The starting design was a 90-residue helical minibinder, modelled with its third and fourth helices lying against a helical face of ribosome-recycling factor. All structures and binding effects described here were inferred by computation, and none was observed experimentally.

Target sequence: MFSDAKKKMLEKMEASLQHLKVELSGVRTGRASLVLFDSVQVNYYGATTPLKQIATLSIPDSRTVLIQPWDTSQLPEMEKAILGSGLGLTPSNDGKVIRISIPPLTEERRKDLVKLVKRIGEESKVAIRNIRRDTNEELKSLQKDGTLTEDALRKAQDEVQKMTDQTITKVDEILKKKEAEILEV

Starting design: SRVLEIIARLADDPGASAVAVLRALADELRRLAANPGSPEGRREFREFFHQVDLFLARQMSEGDEEERAQIRALDFELDDIAERYRRAIR

Structure prediction before any mutation:
């Protein structure tokens, strides 16, 4: 029973970390990212096709996305799709590749986004601590019904706390990376 | 909200610390947990608990090691309050 509770807790904590990463990916930075283009659909010979399926995307420097089409005849449709995507990005088409420069954030906008990132992080930490509370409640129930001794309960709770602390540390690492990306001039 | 009222009251105390604010918030939560009676009272407790939890998360990330140890003790107190509340509404 304790190994089952531990497994469930770790699965829920990992899910919380993945949720955090997804939520933070929606917070724009001044840095180039291939994720920005996940939603871009191109008219490829009459079929709506994801940009990533018909081009190689790369980041030659922190503020530039390079789009290398497999078929250069598709460059006009790709350019049109990027302009129509609502990302506010202006592609530069040289006949072989498309280059996109990511505009920098203002200082005021950076401060606002850092506050948002911190708030998202606080919610994630609360979710993780709730998982810890639920797990400890399950462990106390196992002790009350005789499945765990008092000593085994204490050891289990120490392990639960240690795993919680490790997960909180991972949250802090994820947040620190995102904040640095936002604050990069 | 009650969280902001408690924080504001203690902000007028020049010696108030994050730990002191959290103790006051925990005391209020314990008082609310004792009488959870109505559906509205249950929503109020859950919202207040969530707000205290958010405040604690912020203080844990900003505090020095001594403050974090004191805040962890308060976090265990929140665990006890939540357990008592859950038993009271069964």
């Amino acid at each position: 029973m304790f190994s089952d509770a531990k497994k469930k807790m770790l699965e829920k904590m990992e899910a919380s970390l993945q949720h955090l990463k997804v939520e933070l990916s929606g917070v724009r930075t001044g840095r180039a990212s291939l994720v920005l283009f996940d939603s871009v659909q191109v008219n490829y010979y009459g079929a709506t096709t994801p940009l990533k399926q018909i081009a190689t995307l790369s980041i030659p420097d922190s503020r530039t996305v390079l789009i290398q089409p497999w078929d250069t005849s598709q460059l006009p449709e790709m350019e049109k799709a990027i302009l129509g995507s609502g990302l506010g990005l202006t592609p530069s088409n040289d006949g072989k590749v498309i280059r996109i420069s990511i505009p920098p954030l203002t200082e005021e906008r950076r401060k606002d986004l850092v506050k948002l990132v911190k708030r998202i992080g606080e919610e994630s930490k609360v979710a993780i601590r709730n998982i810890r509370r639920d797990t400890n409640e399950e462990l106390k129930s196992l002790q009350k019904d005789g499945t765990l001794t008092e000593d085994a309960l204490r050891k289990a709770q120490d392990e639960v706390q240690k795993m919680t602390d490790q997960t909180i540390t991972k949250v802090d690492e994820i947040l620190k990376k995102k904040e640095a990306e936002i604050l990069e001039v | 909200s009650r969280v902001l009222e408690i924080i504001a009251r203690l902000a007028d105390d020049p010696g108030a610390s994050a730990v002191a604010v959290l103790r006051a918030l925990a005391d209020e939560l314990r008082r609310l947990a004792a009488n959870p009676g109505s559906p509205e009272g249950r929503r109020e407790f859950r919202e207040f608990f969530h707000q205290v939890d958010l405040f604690l998360a912020r203080q844990m990330s900003e505090g020095d090691e001594e403050e974090r140890a004191q805040i962890r003790a308060l976090d265990f107190e929140l665990d006890d309050i939540a357990e008592r509340y859950r038993r009271a509404i069964r």

On binder helix 3, Phe49 packed against target Arg133, His50 hydrogen-bonded to Glu123, and Leu54 rested on Glu122, Glu123 and Val126. Binder Asp53 formed salt bridges with Arg129 and Arg133, and Arg58 paired with Glu122. On helix 4, binder Asp75 and Asp79 faced the target's cluster of Arg129, Arg132 and Arg133, while Arg72, Glu83 and Arg86 paired with target Asp165, Lys140 and Glu137, respectively. Each variant was compared with the baseline, the best design up to that point.

Taken on its own, S61D appeared to favor binding in the model. Ser61, on binder helix 3, had only grazed target Lys125, whereas aspartate formed a salt bridge with it. The new charge pair presumably outweighed the cost of lying near the negatively charged target Asp172. This variant became the baseline.

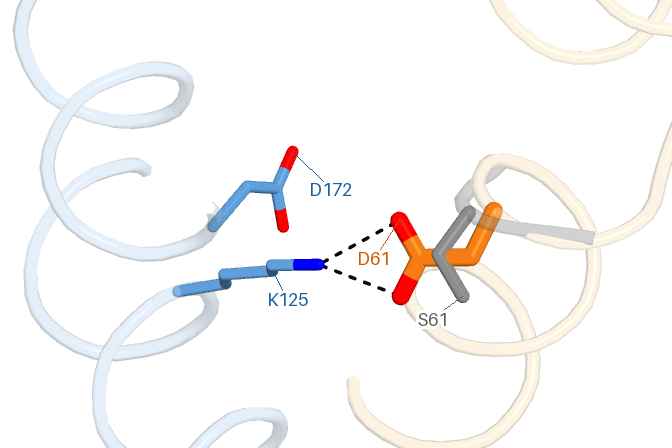
S61D is shown with target Lys125 and Asp172, with the old side chain in gray, the new one in orange and target residues in blue. Here and below, any dashes link polar atoms that lie close in one sampled model; the discussion ignores those that don't recur across predictions.

Introduced into that baseline, D61A gave a lower predicted affinity. Alanine relieved the repulsion from target Asp172 but gave up the salt bridge, making only glancing contact with Lys125, as serine had. This suggested that the bridge was worth more than the repulsion cost, and Asp61 was retained.

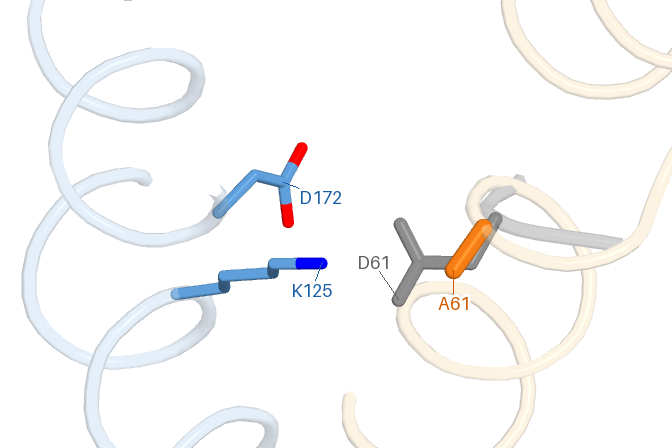
D61A is shown with target Lys125 and Asp172.

The I71L variant's computed affinity was higher than that of the baseline. Neither isoleucine nor leucine at this helix 4 position made lasting contact with the target. The only contact change, binder Asp61 coming near the like-charged target Glu122, did not explain the gain. Leucine generally suits a helix better than beta-branched isoleucine, so an effect within the binder was possible. I71L was carried forward.

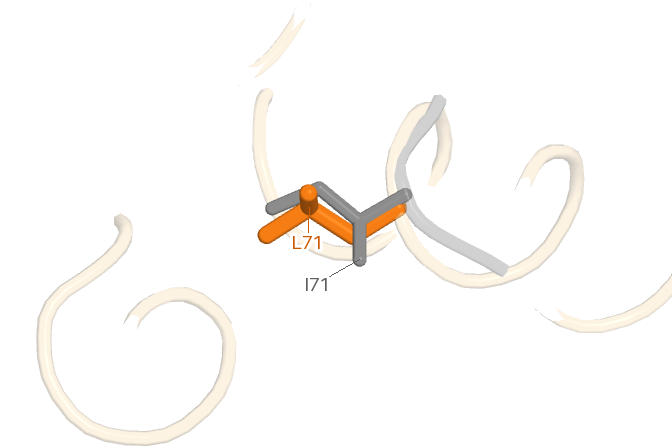
I71L is shown, with no target residue near enough to be drawn.

When R58A was introduced, predicted binding declined sharply. Arg58, on binder helix 3, had both packed against target Glu122 and formed a salt bridge with it, while lying near the like-charged Arg119. Alanine kept some packing but lost the charge pairing, which probably mattered far more than relief from Arg119. The baseline kept Arg58.

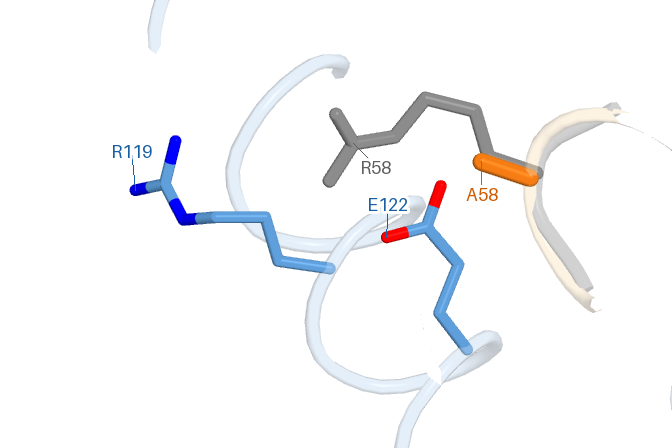
R58A is shown with target Arg119 and Glu122.

In silico, A20D + R58A + D64G lowered affinity greatly. Binder positions 20, in helix 2, and 64, in a loop, had no persistent target contact before or after editing. Ala58 lost the salt bridge and only brushed target Glu122, and binder Asp61 was no longer close to that residue. Since R58A alone had caused a large decline, it could account for the result, leaving the effects of the other edits unresolved. None was kept.

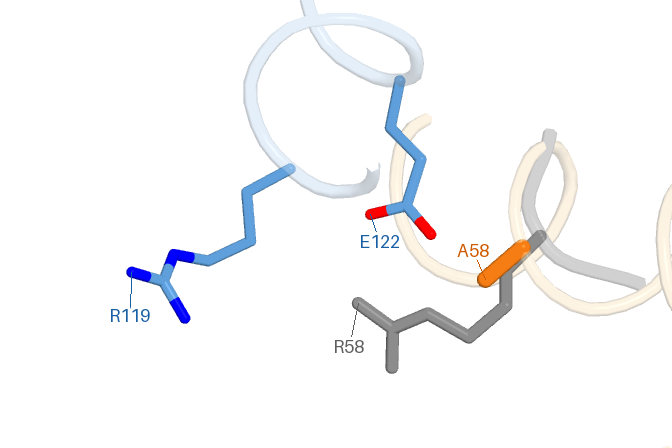
R58A, one of this variant's edits, is shown with target Arg119 and Glu122.

The likely effect of L78M was that binding became neither stronger nor weaker. Leu78, on binder helix 4, had lightly touched target Arg129 and Arg133, and methionine grazed only Arg133. Elsewhere, binder Glu83 gained packing against target Lys140, and binder Arg87 no longer lay near the like-charged Lys144. These shifts brought no evident net benefit, and Leu78 stayed.

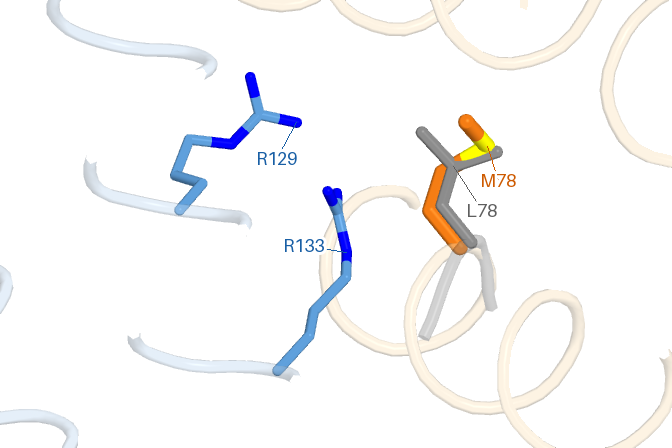
L78M is shown with target Arg129 and Arg133.

As a single edit, D61N appeared to disfavor binding strongly, and the model could no longer place the binder reliably. Asparagine is close to aspartate in size but lacks the charge needed for the salt bridge with target Lys125. Together with the serine and alanine results, this pointed to a preference for negative charge at binder position 61. Charge alone did not explain the severity, since those other neutral residues had still allowed a bound pose. Asp61 was again retained.

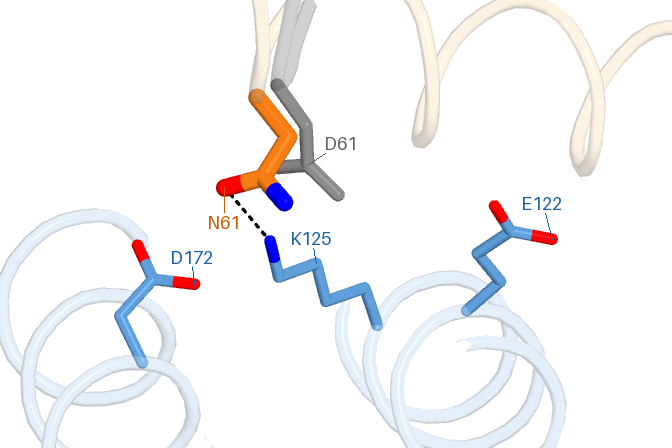
D61N is shown with target Glu122, Lys125 and Asp172.

Introduced into the binder, R84E left the predicted affinity essentially conserved. This helix 4 position had no sustained target contact with either residue, which probably explained why a charge reversal was tolerated. Binder Arg87 again ceased to lie near target Lys144, without apparent benefit. The edit was not adopted.

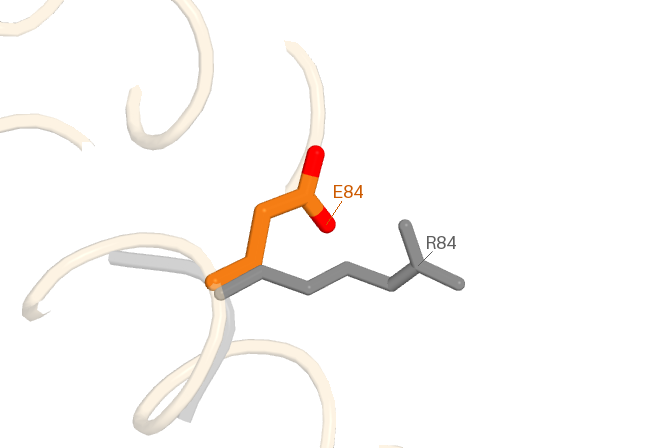
R84E is shown, with no target residue within drawing range.

The D75S variant's modelled affinity was far lower than that of the baseline, and no dependable pose emerged. Asp75, on binder helix 4, had formed salt bridges with target Arg129, Arg132 and Arg133. A short, neutral serine cannot offset such concentrated positive charge, so the edit probably removed a central anchor. Asp75 remained in place.

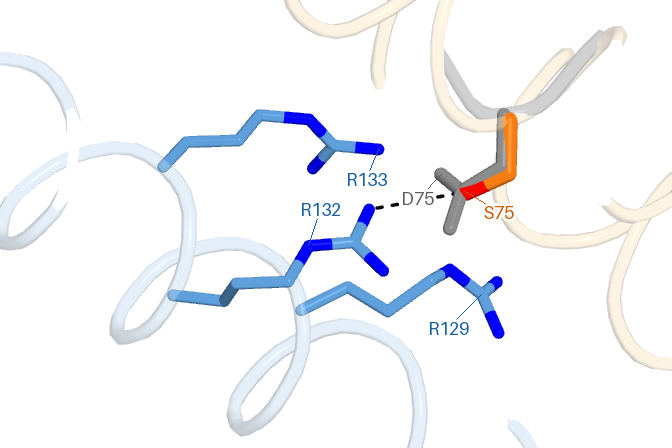
D75S is shown with target Arg129, Arg132 and Arg133.

When D53S + R58A + E83D was introduced, predicted binding fell steeply, and the binder's placement became uncertain. Binder Asp53 had packed on target Val126, made a backbone hydrogen bond with Arg129, and paired with Arg129 and Arg133. Serine removed its charge, alanine removed the charge facing target Glu122, and E83D shortened the side chain that had reached Lys140. Because R58A was already very unfavorable alone, no separate cost could be assigned to D53S or E83D. The baseline was unchanged.

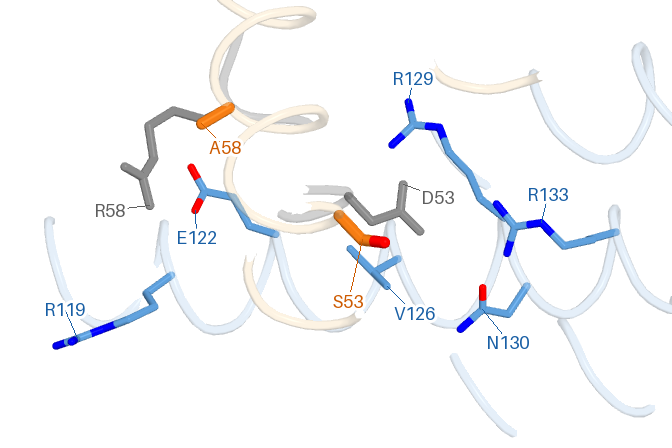
D53S and R58A are shown with target Arg119, Glu122, Val126, Arg129, Asn130 and Arg133.

In silico, L74K + D80E + A82M raised affinity for the target. All three positions lay on binder helix 4, and none held a steady target contact before or after editing, so the contacts did not explain the improvement. A change in the stability or positioning of the helix was conceivable, but no individual edit could be credited. The three entered the baseline together.

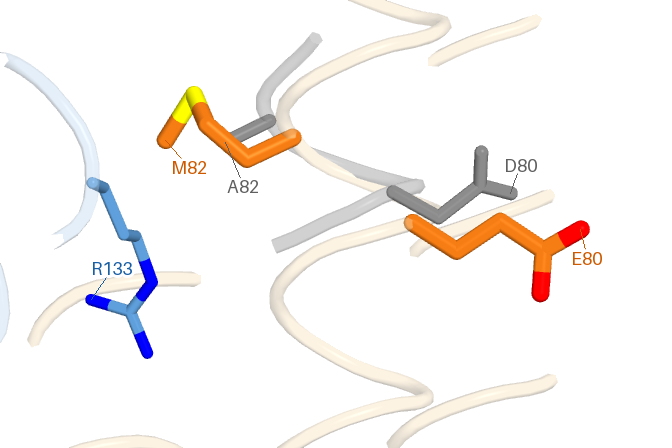
A82M and D80E are shown with target Arg133.

The expected effect of A16L on binding was negligible. Position 16 lay in a binder loop and engaged the target with neither side chain, so the larger hydrophobic group apparently added nothing to the interface. Ala16 was kept.

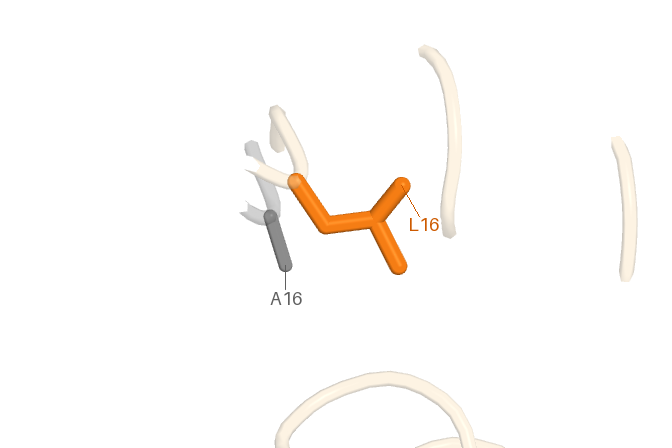
A16L is shown, with no target residue close enough to appear.

Taken alone, F49W appeared to disfavor binding severely, leaving no trustworthy model of the complex. Phe49, on binder helix 3, had packed against target Arg133, which also paired with binder Asp53, Asp75 and Asp79. The bulkier indole may not have fitted without disturbing that network, although this could not be checked without a reliable pose. Phe49 was retained.

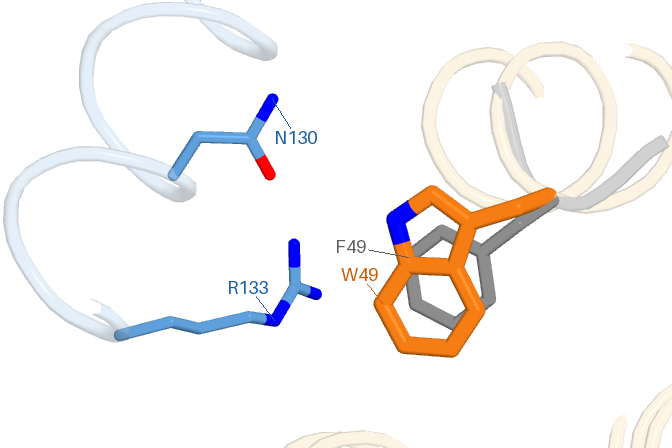
F49W is shown with target Asn130 and Arg133.

Placed in the baseline, I7L gave about the same computed affinity. Neither residue at this position in binder helix 1 maintained contact with the target, consistent with a conservative exchange outside the interface. The edit was not carried forward.

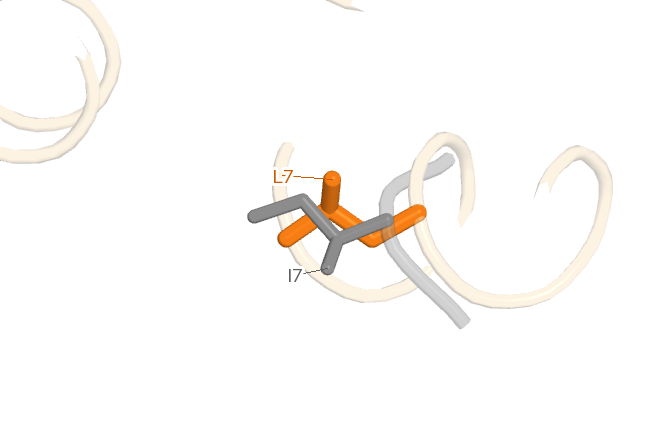
I7L is shown, with no target residue near enough to include.

The R86K variant's predicted affinity was similar to that of the baseline. Lysine at this helix 4 position preserved the salt bridges that arginine had made with target Asp134 and Glu137, suggesting that either long, positive side chain could serve. Binder Met82 also gained packing against target Arg133, with no clear advantage. Arg86 stayed.

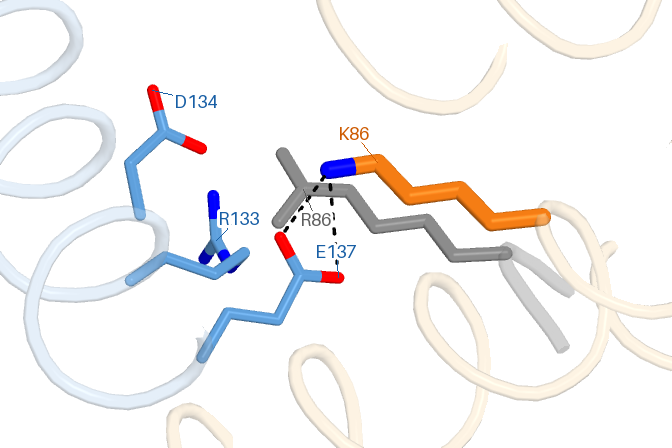
R86K is shown with target Arg133, Asp134 and Glu137.

When R87Q was introduced, modelled binding held steady. Neither arginine nor glutamine at this position, near the end of binder helix 4, made consistent contact with the target, so removing the charge probably sacrificed no useful interaction. The baseline kept Arg87.

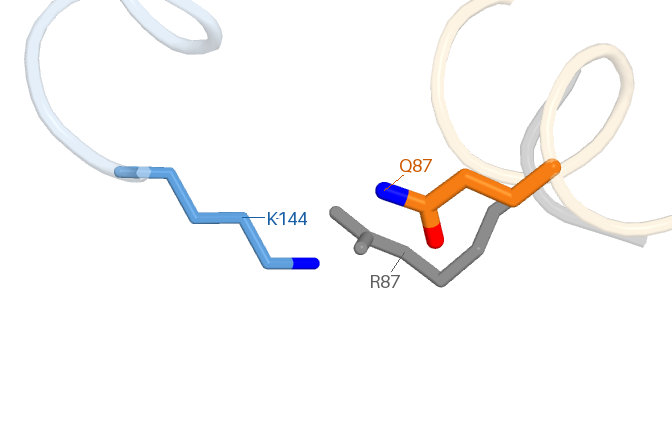
R87Q is shown with target Lys144.

The best design overall carried S61D + I71L + L74K + D80E + A82M. It was predicted to bind far better than the starting design, and its interface was modelled with confidence.

Final design: SRVLEIIARLADDPGASAVAVLRALADELRRLAANPGSPEGRREFREFFHQVDLFLARQMDEGDEEERAQLRAKDFELDEIMERYRRAIR

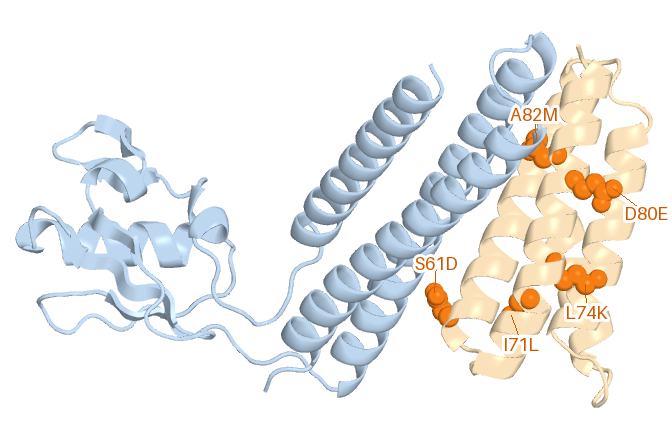
The final complex is shown with the target in pale blue, the binder in pale orange and the side chains that differ from the start as orange spheres.

Overall, the predictions favored a binder whose helices 3 and 4 matched the target's pattern of charges. Single edits supported aspartate at binder position 75 against the arginine cluster, arginine at 58 against Glu122, aspartate at 61 against Lys125, and phenylalanine at 49 against Arg133. Position 86 accepted arginine or lysine opposite Asp134 and Glu137.

The final model also placed binder Asp53 and Asp79 against the arginine cluster, His50 against Glu123, Arg72 against Asp165, Glu83 against Lys140, and Arg90 against Glu137. Binder Leu54 packed on Glu122, Glu123 and Val126, and Leu56 on Arg129, but none of these positions was tested alone. Away from direct contact, the predictions favored Leu71 and the combination of Lys74, Glu80 and Met82, for reasons that remained unclear. They argued against neutralizing binder positions 58, 61 or 75, even where that would relieve a nearby repulsion, and against enlarging Phe49 to tryptophan.